# Side-chain substitutions in a minibinder against a DUF6968 domain-containing protein

Target, a DUF6968 domain-containing protein (possibly a single domain of it): MQADRLGKPLFTRTYHYGDGRKLVVRIWNPNKTQAPMFCWYQMGDGSLQRVPGVDPLGALFTAMRAIEMHLSYIRKNTDKELHWKGALPEGELGLPTFYPNDEKKD

Starting design, a 69-residue minibinder: MMRELLKEIGADIDENELNEDEIHTVIPAAVLYRAGRGEEFLKYAPEMVPNPTPKQKQIIEALRKKLAQ

Computed backbone of the complex, before any changes:
């Protein structure tokens, strides 16, 4: 599916590299009329991606976790200080993450 | 990071040999696996990866094997 066939993204967020280049993340509204339920997203100029959910909210949450993990991968694999401008606390990517290891409940 | 994700899902693949599309397969697989939803990834893998590369097939089968133990 091409991005223009998905319509306008439901959410966008811009991340920056230390050199000022932008990485624009796009998330589309999960499509309720297609089985399985997917949430589509795009990392910058990359290919369209989708993740499943049993309902639209679940698919959206999973997409946000996948995006967070991919941003973390980019941050670890480049020396270009990928960041969310104005984040509090500084360095936060603003998407769902895993629990801190110092609270070992699992 | 990518090496850790591959190990978690049981995929014996050199992280330096993955292309962009293959990275986009590892990441959702790992996310769903960590959430205890690895079987959901396997169920919908045909839709998410309709024409898998050999490495994408390897990633999917590695997760299937890991969940079957």

The site spans helical, strand and loop regions of the target. Its helical part comprises T62, R65, A66, M69, H70, S72, Y73 and K76, and its strand part includes F38, Y41, M43 and the stretch from Q49 to G53. Loop residues such as P36, S47, V54, F98 and Y99 complete the surface. In the starting design, the binder's N-terminus and first helix lie against the helical part, its second helix reaches both parts, and its third helix mainly covers the strands.

All structures and outcomes here are model predictions, and experiments could show different effects on binding. Each variant is compared with the parent, the best design up to that point, which is initially the starting design.

## 1. M48T

The M48T variant ranks worse than the parent. In the parent, M48 in the binder's third helix lies against target F38, R50 and P52. With threonine, the complex cannot be modelled with confidence, so the new contacts are unknown. A short, branched, partly polar side chain probably cannot cover this surface as flexible methionine does.

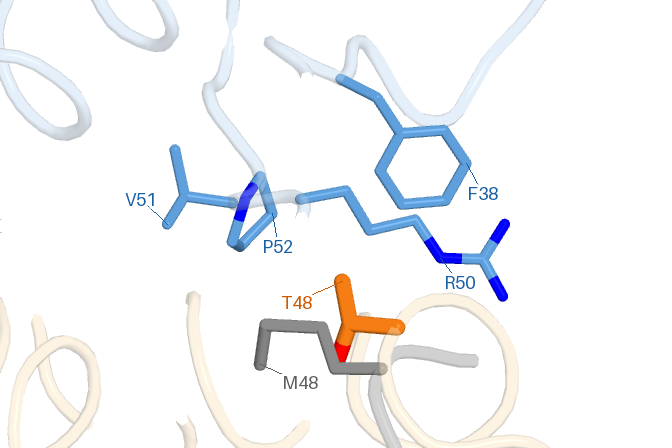
M48T beside target F38, R50, V51 and P52, with the old side chain in gray, the new one in orange and target residues in blue. Here and below, any dashes link polar atoms that lie close in one sampled model; the description keeps to bonds found in a majority of the models.

## 2. Y44F

Y44F ranks far worse. Binder Y44, one turn from M48, rests on target P36, F38 and P52, a natural setting for an aromatic ring. Phenylalanine keeps the ring and removes only the hydroxyl, yet no reliable binding arrangement emerges. The parent shows no hydrogen bond from that hydroxyl to the target, so the contacts leave this large penalty unexplained.

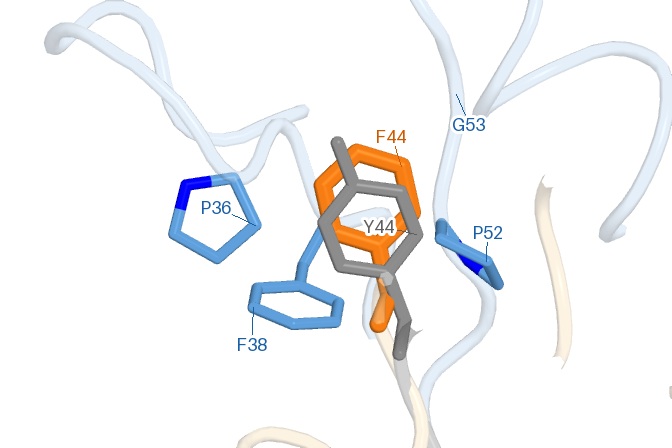
Y44F with target P36, F38, P52 and G53.

## 3. V31L

With V31L, the design ranks worse. Binder V31, in the second helix, fits against target R65, A66 and M69. Leucine retains these partners and reaches F98, while binder H24 gains hydrogen bonds to target Y41 and H70. However, binder L32 and R37 both lose target T62, and binder M1 loses target K76. The larger side chain may disturb the fit of its neighbours by more than its added reach is worth.

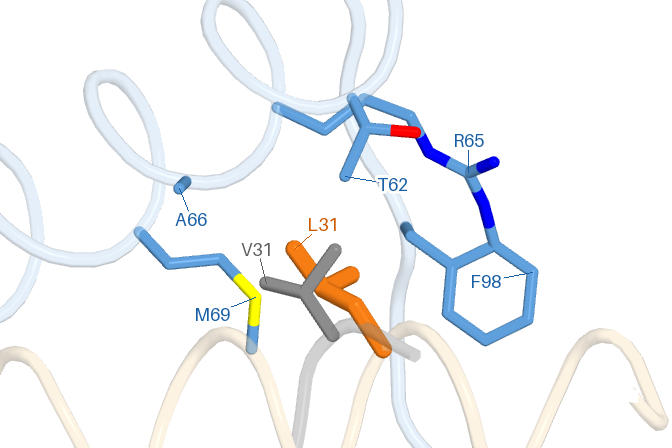
V31L with target T62, R65, A66, M69 and F98.

## 4. V31T

V31T ranks worse than the parent. Threonine has nearly the shape of valine, but places a hydroxyl where a methyl group faced the patch formed by target R65, A66 and M69. The predicted placement of the binder becomes uncertain. Burying a polar group here is plausibly costly, which together with V31L suggests that both size and nonpolar character matter.

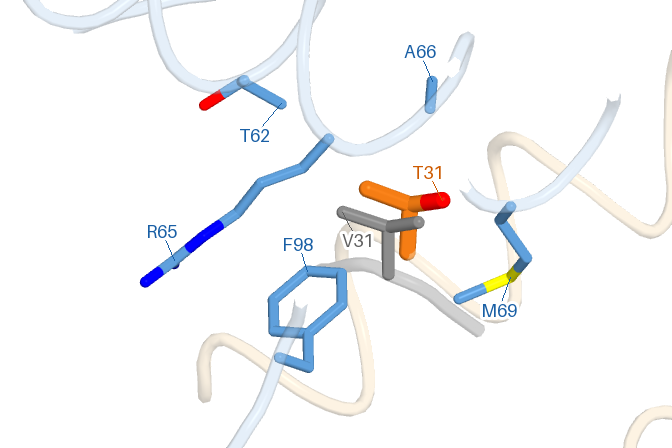
V31T with target T62, R65, A66, M69 and F98.

## 5. E40F

The E40F substitution gives a design that ranks worse. Glutamate at this position in the binder's third helix leans on target P52, whereas phenylalanine spreads across P36, P52, G53 and V54. The binder also shifts. It gains hydrogen bonds to target Q49 and Y41, but binder M1, I27 and V31 lose target Y73, H70 and A66, respectively. The extra local packing appears to come at the expense of the fit along the target's helical face.

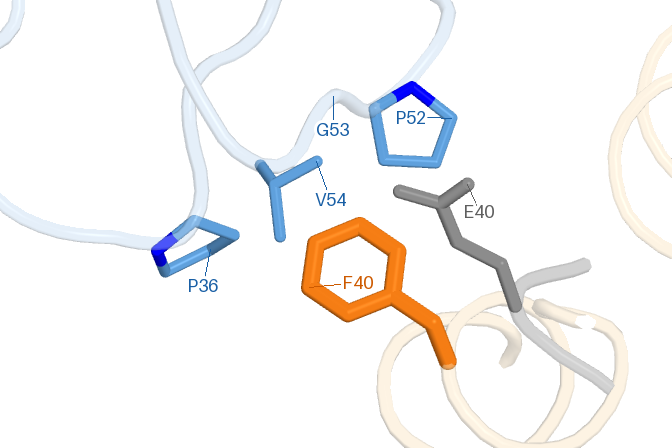
E40F with target P36, P52, G53 and V54.

## 6. E40K

E40K ranks far worse. Lysine could in principle lay its carbon chain against target P52 as glutamate does, but the model finds no dependable position for the binder. Both replacements of E40 remove a negative charge, and the one that reverses it fares worse. This suggests a role for the charge, although no salt bridge from E40 to the target is seen.

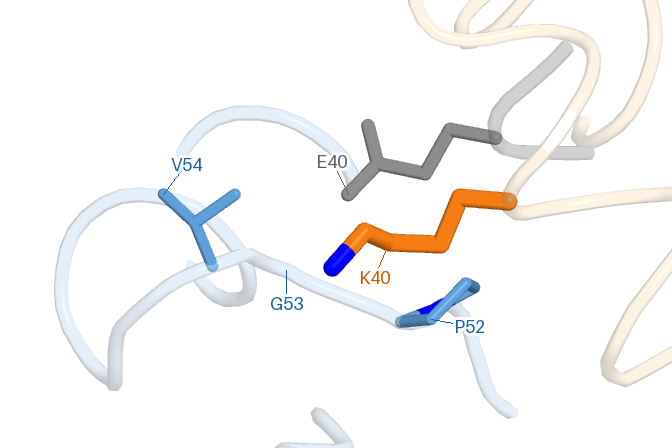
E40K with target P52, G53 and V54.

## 7. E47D

E47D leaves the design ranking far worse. Binder E47, in the third helix, lies against target F38 and forms a backbone-mediated hydrogen bond with target R50. Aspartate preserves the charge, but the resulting complex is too uncertain to interpret. Its shorter side chain may fail to reach F38, and its lower helix propensity may unsettle this segment.

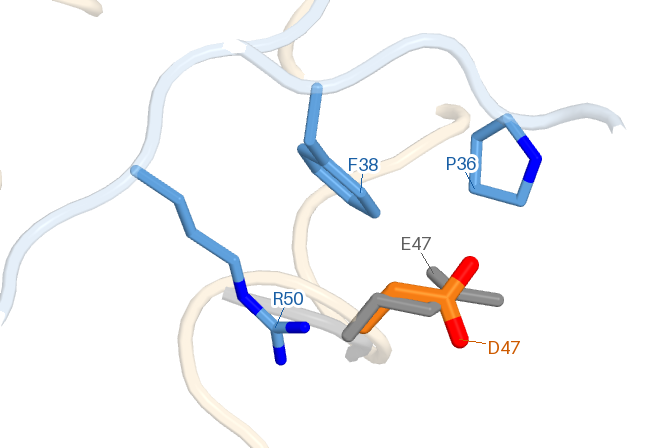
E47D with target P36, F38 and R50.

## 8. M48F

The design carrying M48F ranks worse. Phenylalanine offers a large nonpolar surface to target F38, R50 and P52, the partners of the original methionine, yet yields no trustworthy model of the complex. Since threonine also ranks worse, the position seems to need a long side chain that can bend to fit, which neither a short branch nor a rigid ring provides.

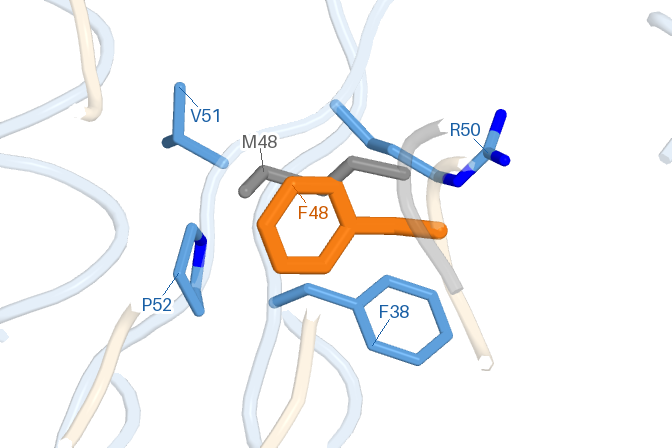
M48F with target F38, R50, V51 and P52.

## 9. R37Y

R37Y ranks worse than the parent. Arginine in the binder's third helix hydrogen-bonds to target T62, and tyrosine trades this bond for packing against target V54. The binder moves, with its V31 reaching target F98 but leaving A66 and M69. The arginine probably helps hold the neighbouring helix in register, a role that the aromatic contact does not fill.

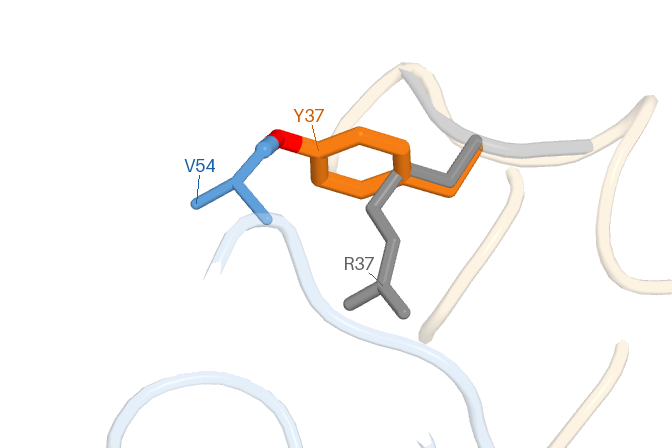
R37Y near target V54, with the old binder superimposed on the new pose.

## 10. E20D

E20D ranks about the same, and the parent is kept. Binder E20, in the second helix, only grazes target G46, and the shorter aspartate has no persistent contact with the target. The same exchange that is so costly at position 47 is tolerated here, presumably because there is little interaction to lose.

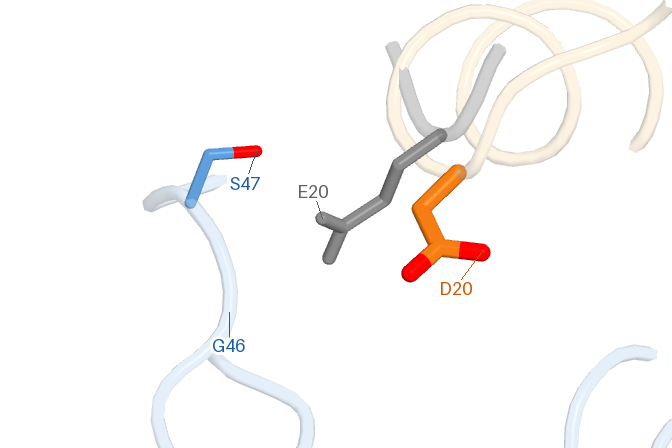
E20D with target G46 and S47.

## 11. A35S

A35S ranks better and becomes the parent. Alanine at this position in the binder's second helix makes only glancing contact with target R65. Serine remains small and brushes both R65 and F98. A hydroxyl may suit this partly polar edge of the interface, but it forms no evident hydrogen bond to the target, and such light contacts do not establish the cause of the gain.

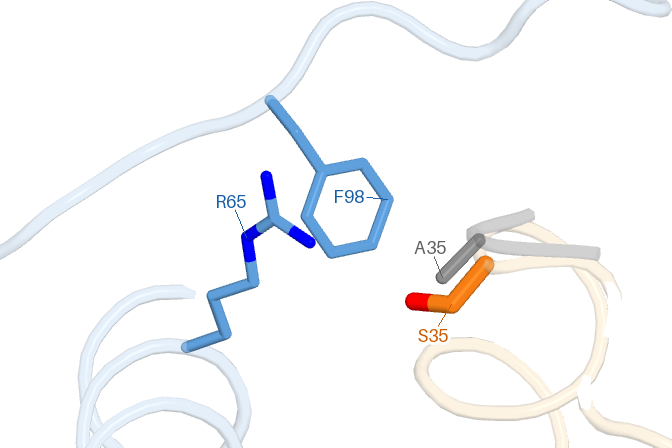
A35S with target R65 and F98.

## 12. R34A

Adding R34A to the A35S parent leaves the rank about the same, and it is not carried forward. Binder R34, in the second helix, lies across target M69 and F98, whereas alanine merely skims F98. Binder M1 and L5 also lose some packing on the target's helical face, while binder E15 gains a hydrogen bond to target N77 and binder M48 reaches target V51. These changes may offset one another, leaving the arginine dispensable in this background.

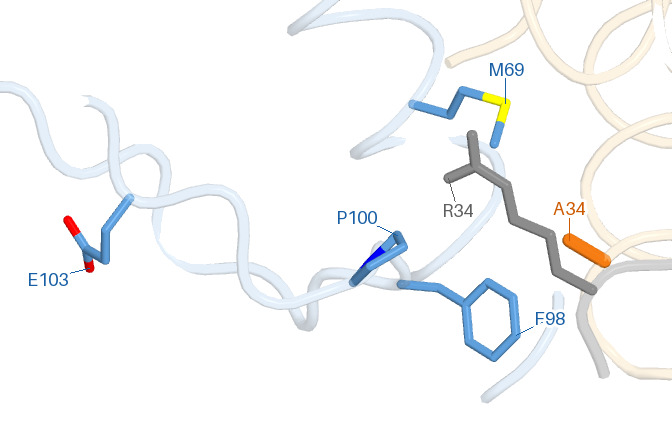
R34A with target M69, F98, P100 and E103.

## 13. V31Y

V31Y ranks far worse. In the current parent, binder V31 contacts target R65, A66, M69 and F98. Tyrosine instead lies against T62 and R65 and hydrogen-bonds to R65, giving up the other partners. Binder R34 loses target M69 as well, and new hydrogen bonds from binder H24 do not make up the difference. The ring is apparently too large for the space that valine fills, consistent with the milder penalty for leucine.

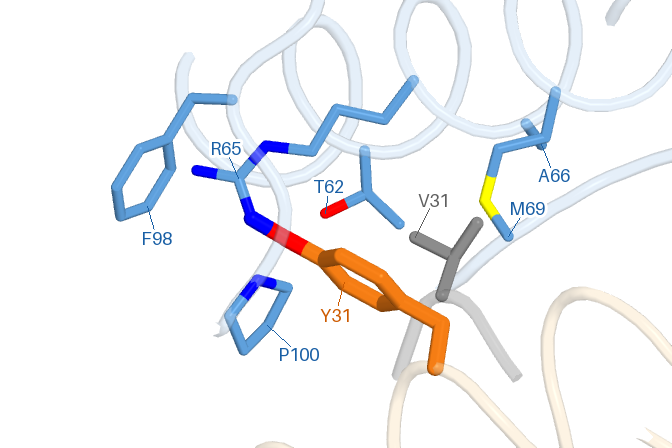
V31Y with target T62, R65, A66, M69, F98 and P100.

## 14. Y33M

With Y33M, the design ranks far better, and A35S+Y33M becomes the parent. Neither tyrosine nor methionine at this position in the binder's second helix makes lasting contact with the target. The only accompanying change is that binder E40 loses target P52, so the interface contacts do not account for the improvement. Methionine may favor the helix or pack better within the binder, but this is conjecture.

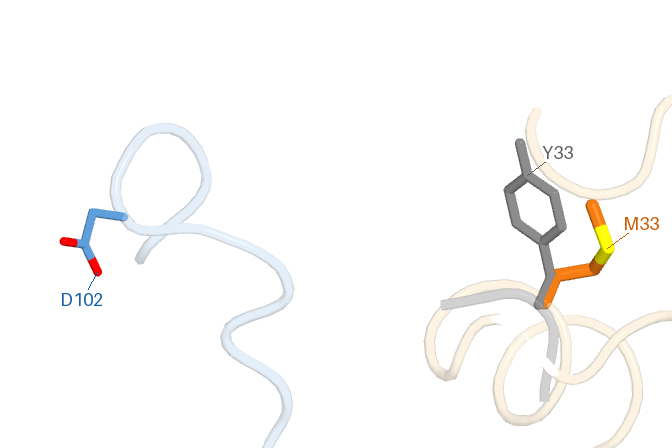
Y33M with target D102.

## 15. P28Y

The P28Y variant ranks far worse. Binder P28, in the second helix, sits against target V51. Tyrosine keeps that contact and extends to P52, while binder H24 gains a hydrogen bond to target H70 and binder E40 regains P52. These additions give no direct explanation for the drop. A bulky, rigid ring may be difficult to accommodate between the helix and the target strand.

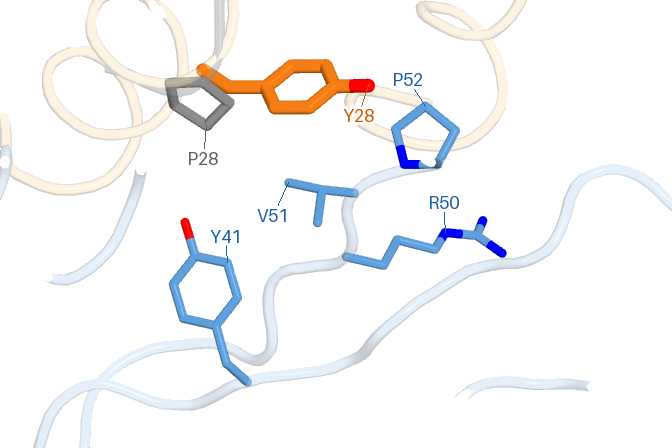
P28Y with target Y41, R50, V51 and P52.

## 16. I27A

I27A ranks far worse than the parent. Binder I27, in the second helix, is seated against target A66, M69 and H70. Alanine still meets A66 and M69 but no longer reaches H70, and the binder slips. Despite new contacts elsewhere, binder M1 loses target Y73 and K76, and binder V31 loses target A66. The hydrophobic bulk of isoleucine likely fills this part of the interface and steadies its orientation.

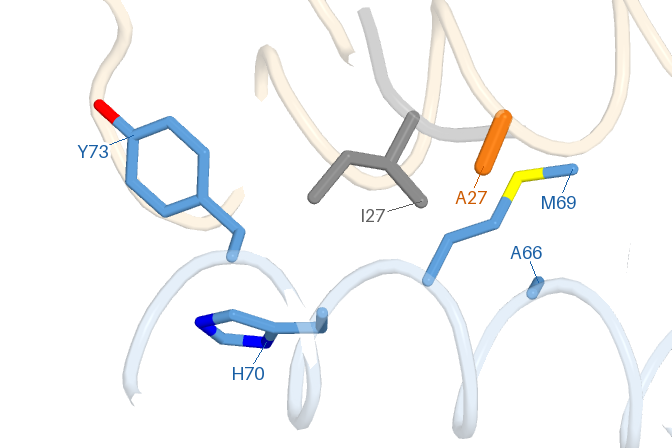
I27A with target A66, M69, H70 and Y73.

## 17. P28K

P28K ranks better, making A35S+Y33M+P28K the parent. Lysine preserves proline's contact with target V51 and adds a hydrogen bond to target Q49. The accompanying gains at binder H24 and E40 also occur with P28Y, as does the removal of proline from the helix, so these alone cannot explain the result. The likelier advantage is a slender, flexible chain that lies along V51 and brings a polar tip to Q49.

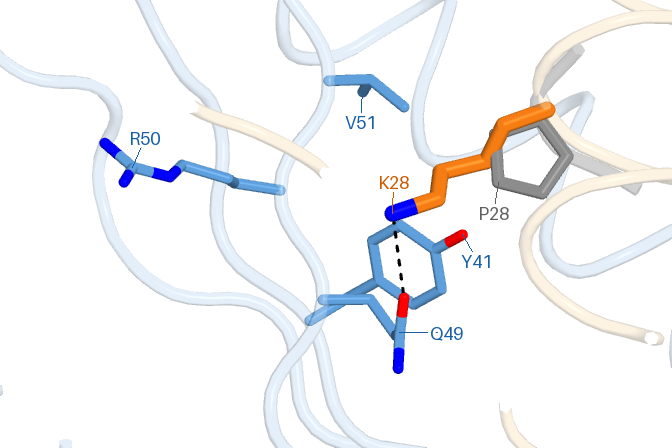
P28K with target Y41, Q49, R50 and V51.

## 18. M2I

M2I makes no appreciable difference to the rank and is not retained. Methionine and isoleucine at this position in the binder's first helix both rest against target Y73, although binder M1 loses target K76 in the variant. This peripheral contact seems to accept either hydrophobic shape.

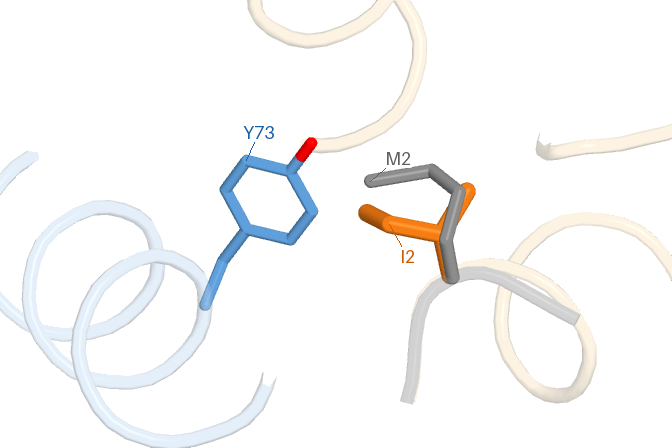
M2I with target Y73.

## 19. E8D

The E8D variant ranks level with the parent, which is kept. Neither glutamate nor aspartate at this position in the binder's first helix engages the target consistently. Shortening the side chain while preserving its charge therefore has little apparent effect on the interface.

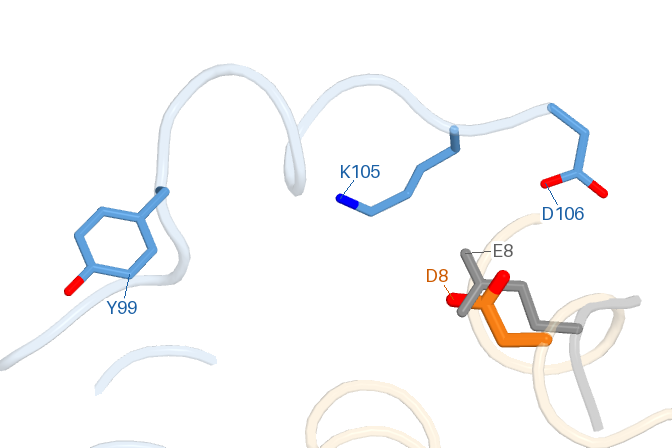
E8D with target Y99, K105 and D106.

## Final design and preferences of the target

The best design overall is P28K+Y33M+A35S: MMRELLKEIGADIDENELNEDEIHTVIKAAVLMRSGRGEEFLKYAPEMVPNPTPKQKQIIEALRKKLAQ

It ranks far better than the starting design, and its interface is predicted with confidence.

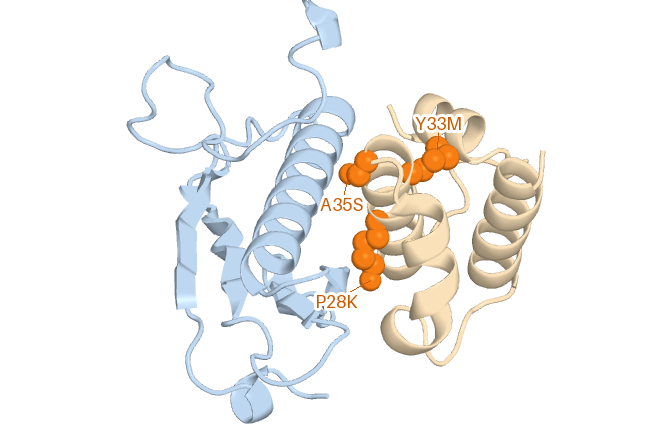
The final complex, with the target in pale blue, the binder in pale orange and the side chains that differ from the start as orange spheres.

Against the target's helical face around A66 and M69, the predictions favor closely fitted aliphatic side chains, namely isoleucine at binder position 27 and valine at 31. Trimming the former, or making the latter larger or polar, is disfavored. Position 28 does best with a flexible lysine that covers target V51 and hydrogen-bonds to Q49, and poorly with tyrosine. At position 37, arginine bonded to target T62 is preferred to an aromatic ring.

Over target F38, R50 and P52, the predictions favor keeping binder E40, Y44, E47 and M48. Every replacement tried there ranks worse, including the conservative Y44F and E47D. Binder positions 2, 8, 20 and 34 tolerate the substitutions tested, while methionine at 33 and serine at 35 are favored despite little or no contact with the target. Added bulk that gains contacts while displacing the existing packing is best avoided, since predicted binding appears to depend more on fit than on the extent of contact.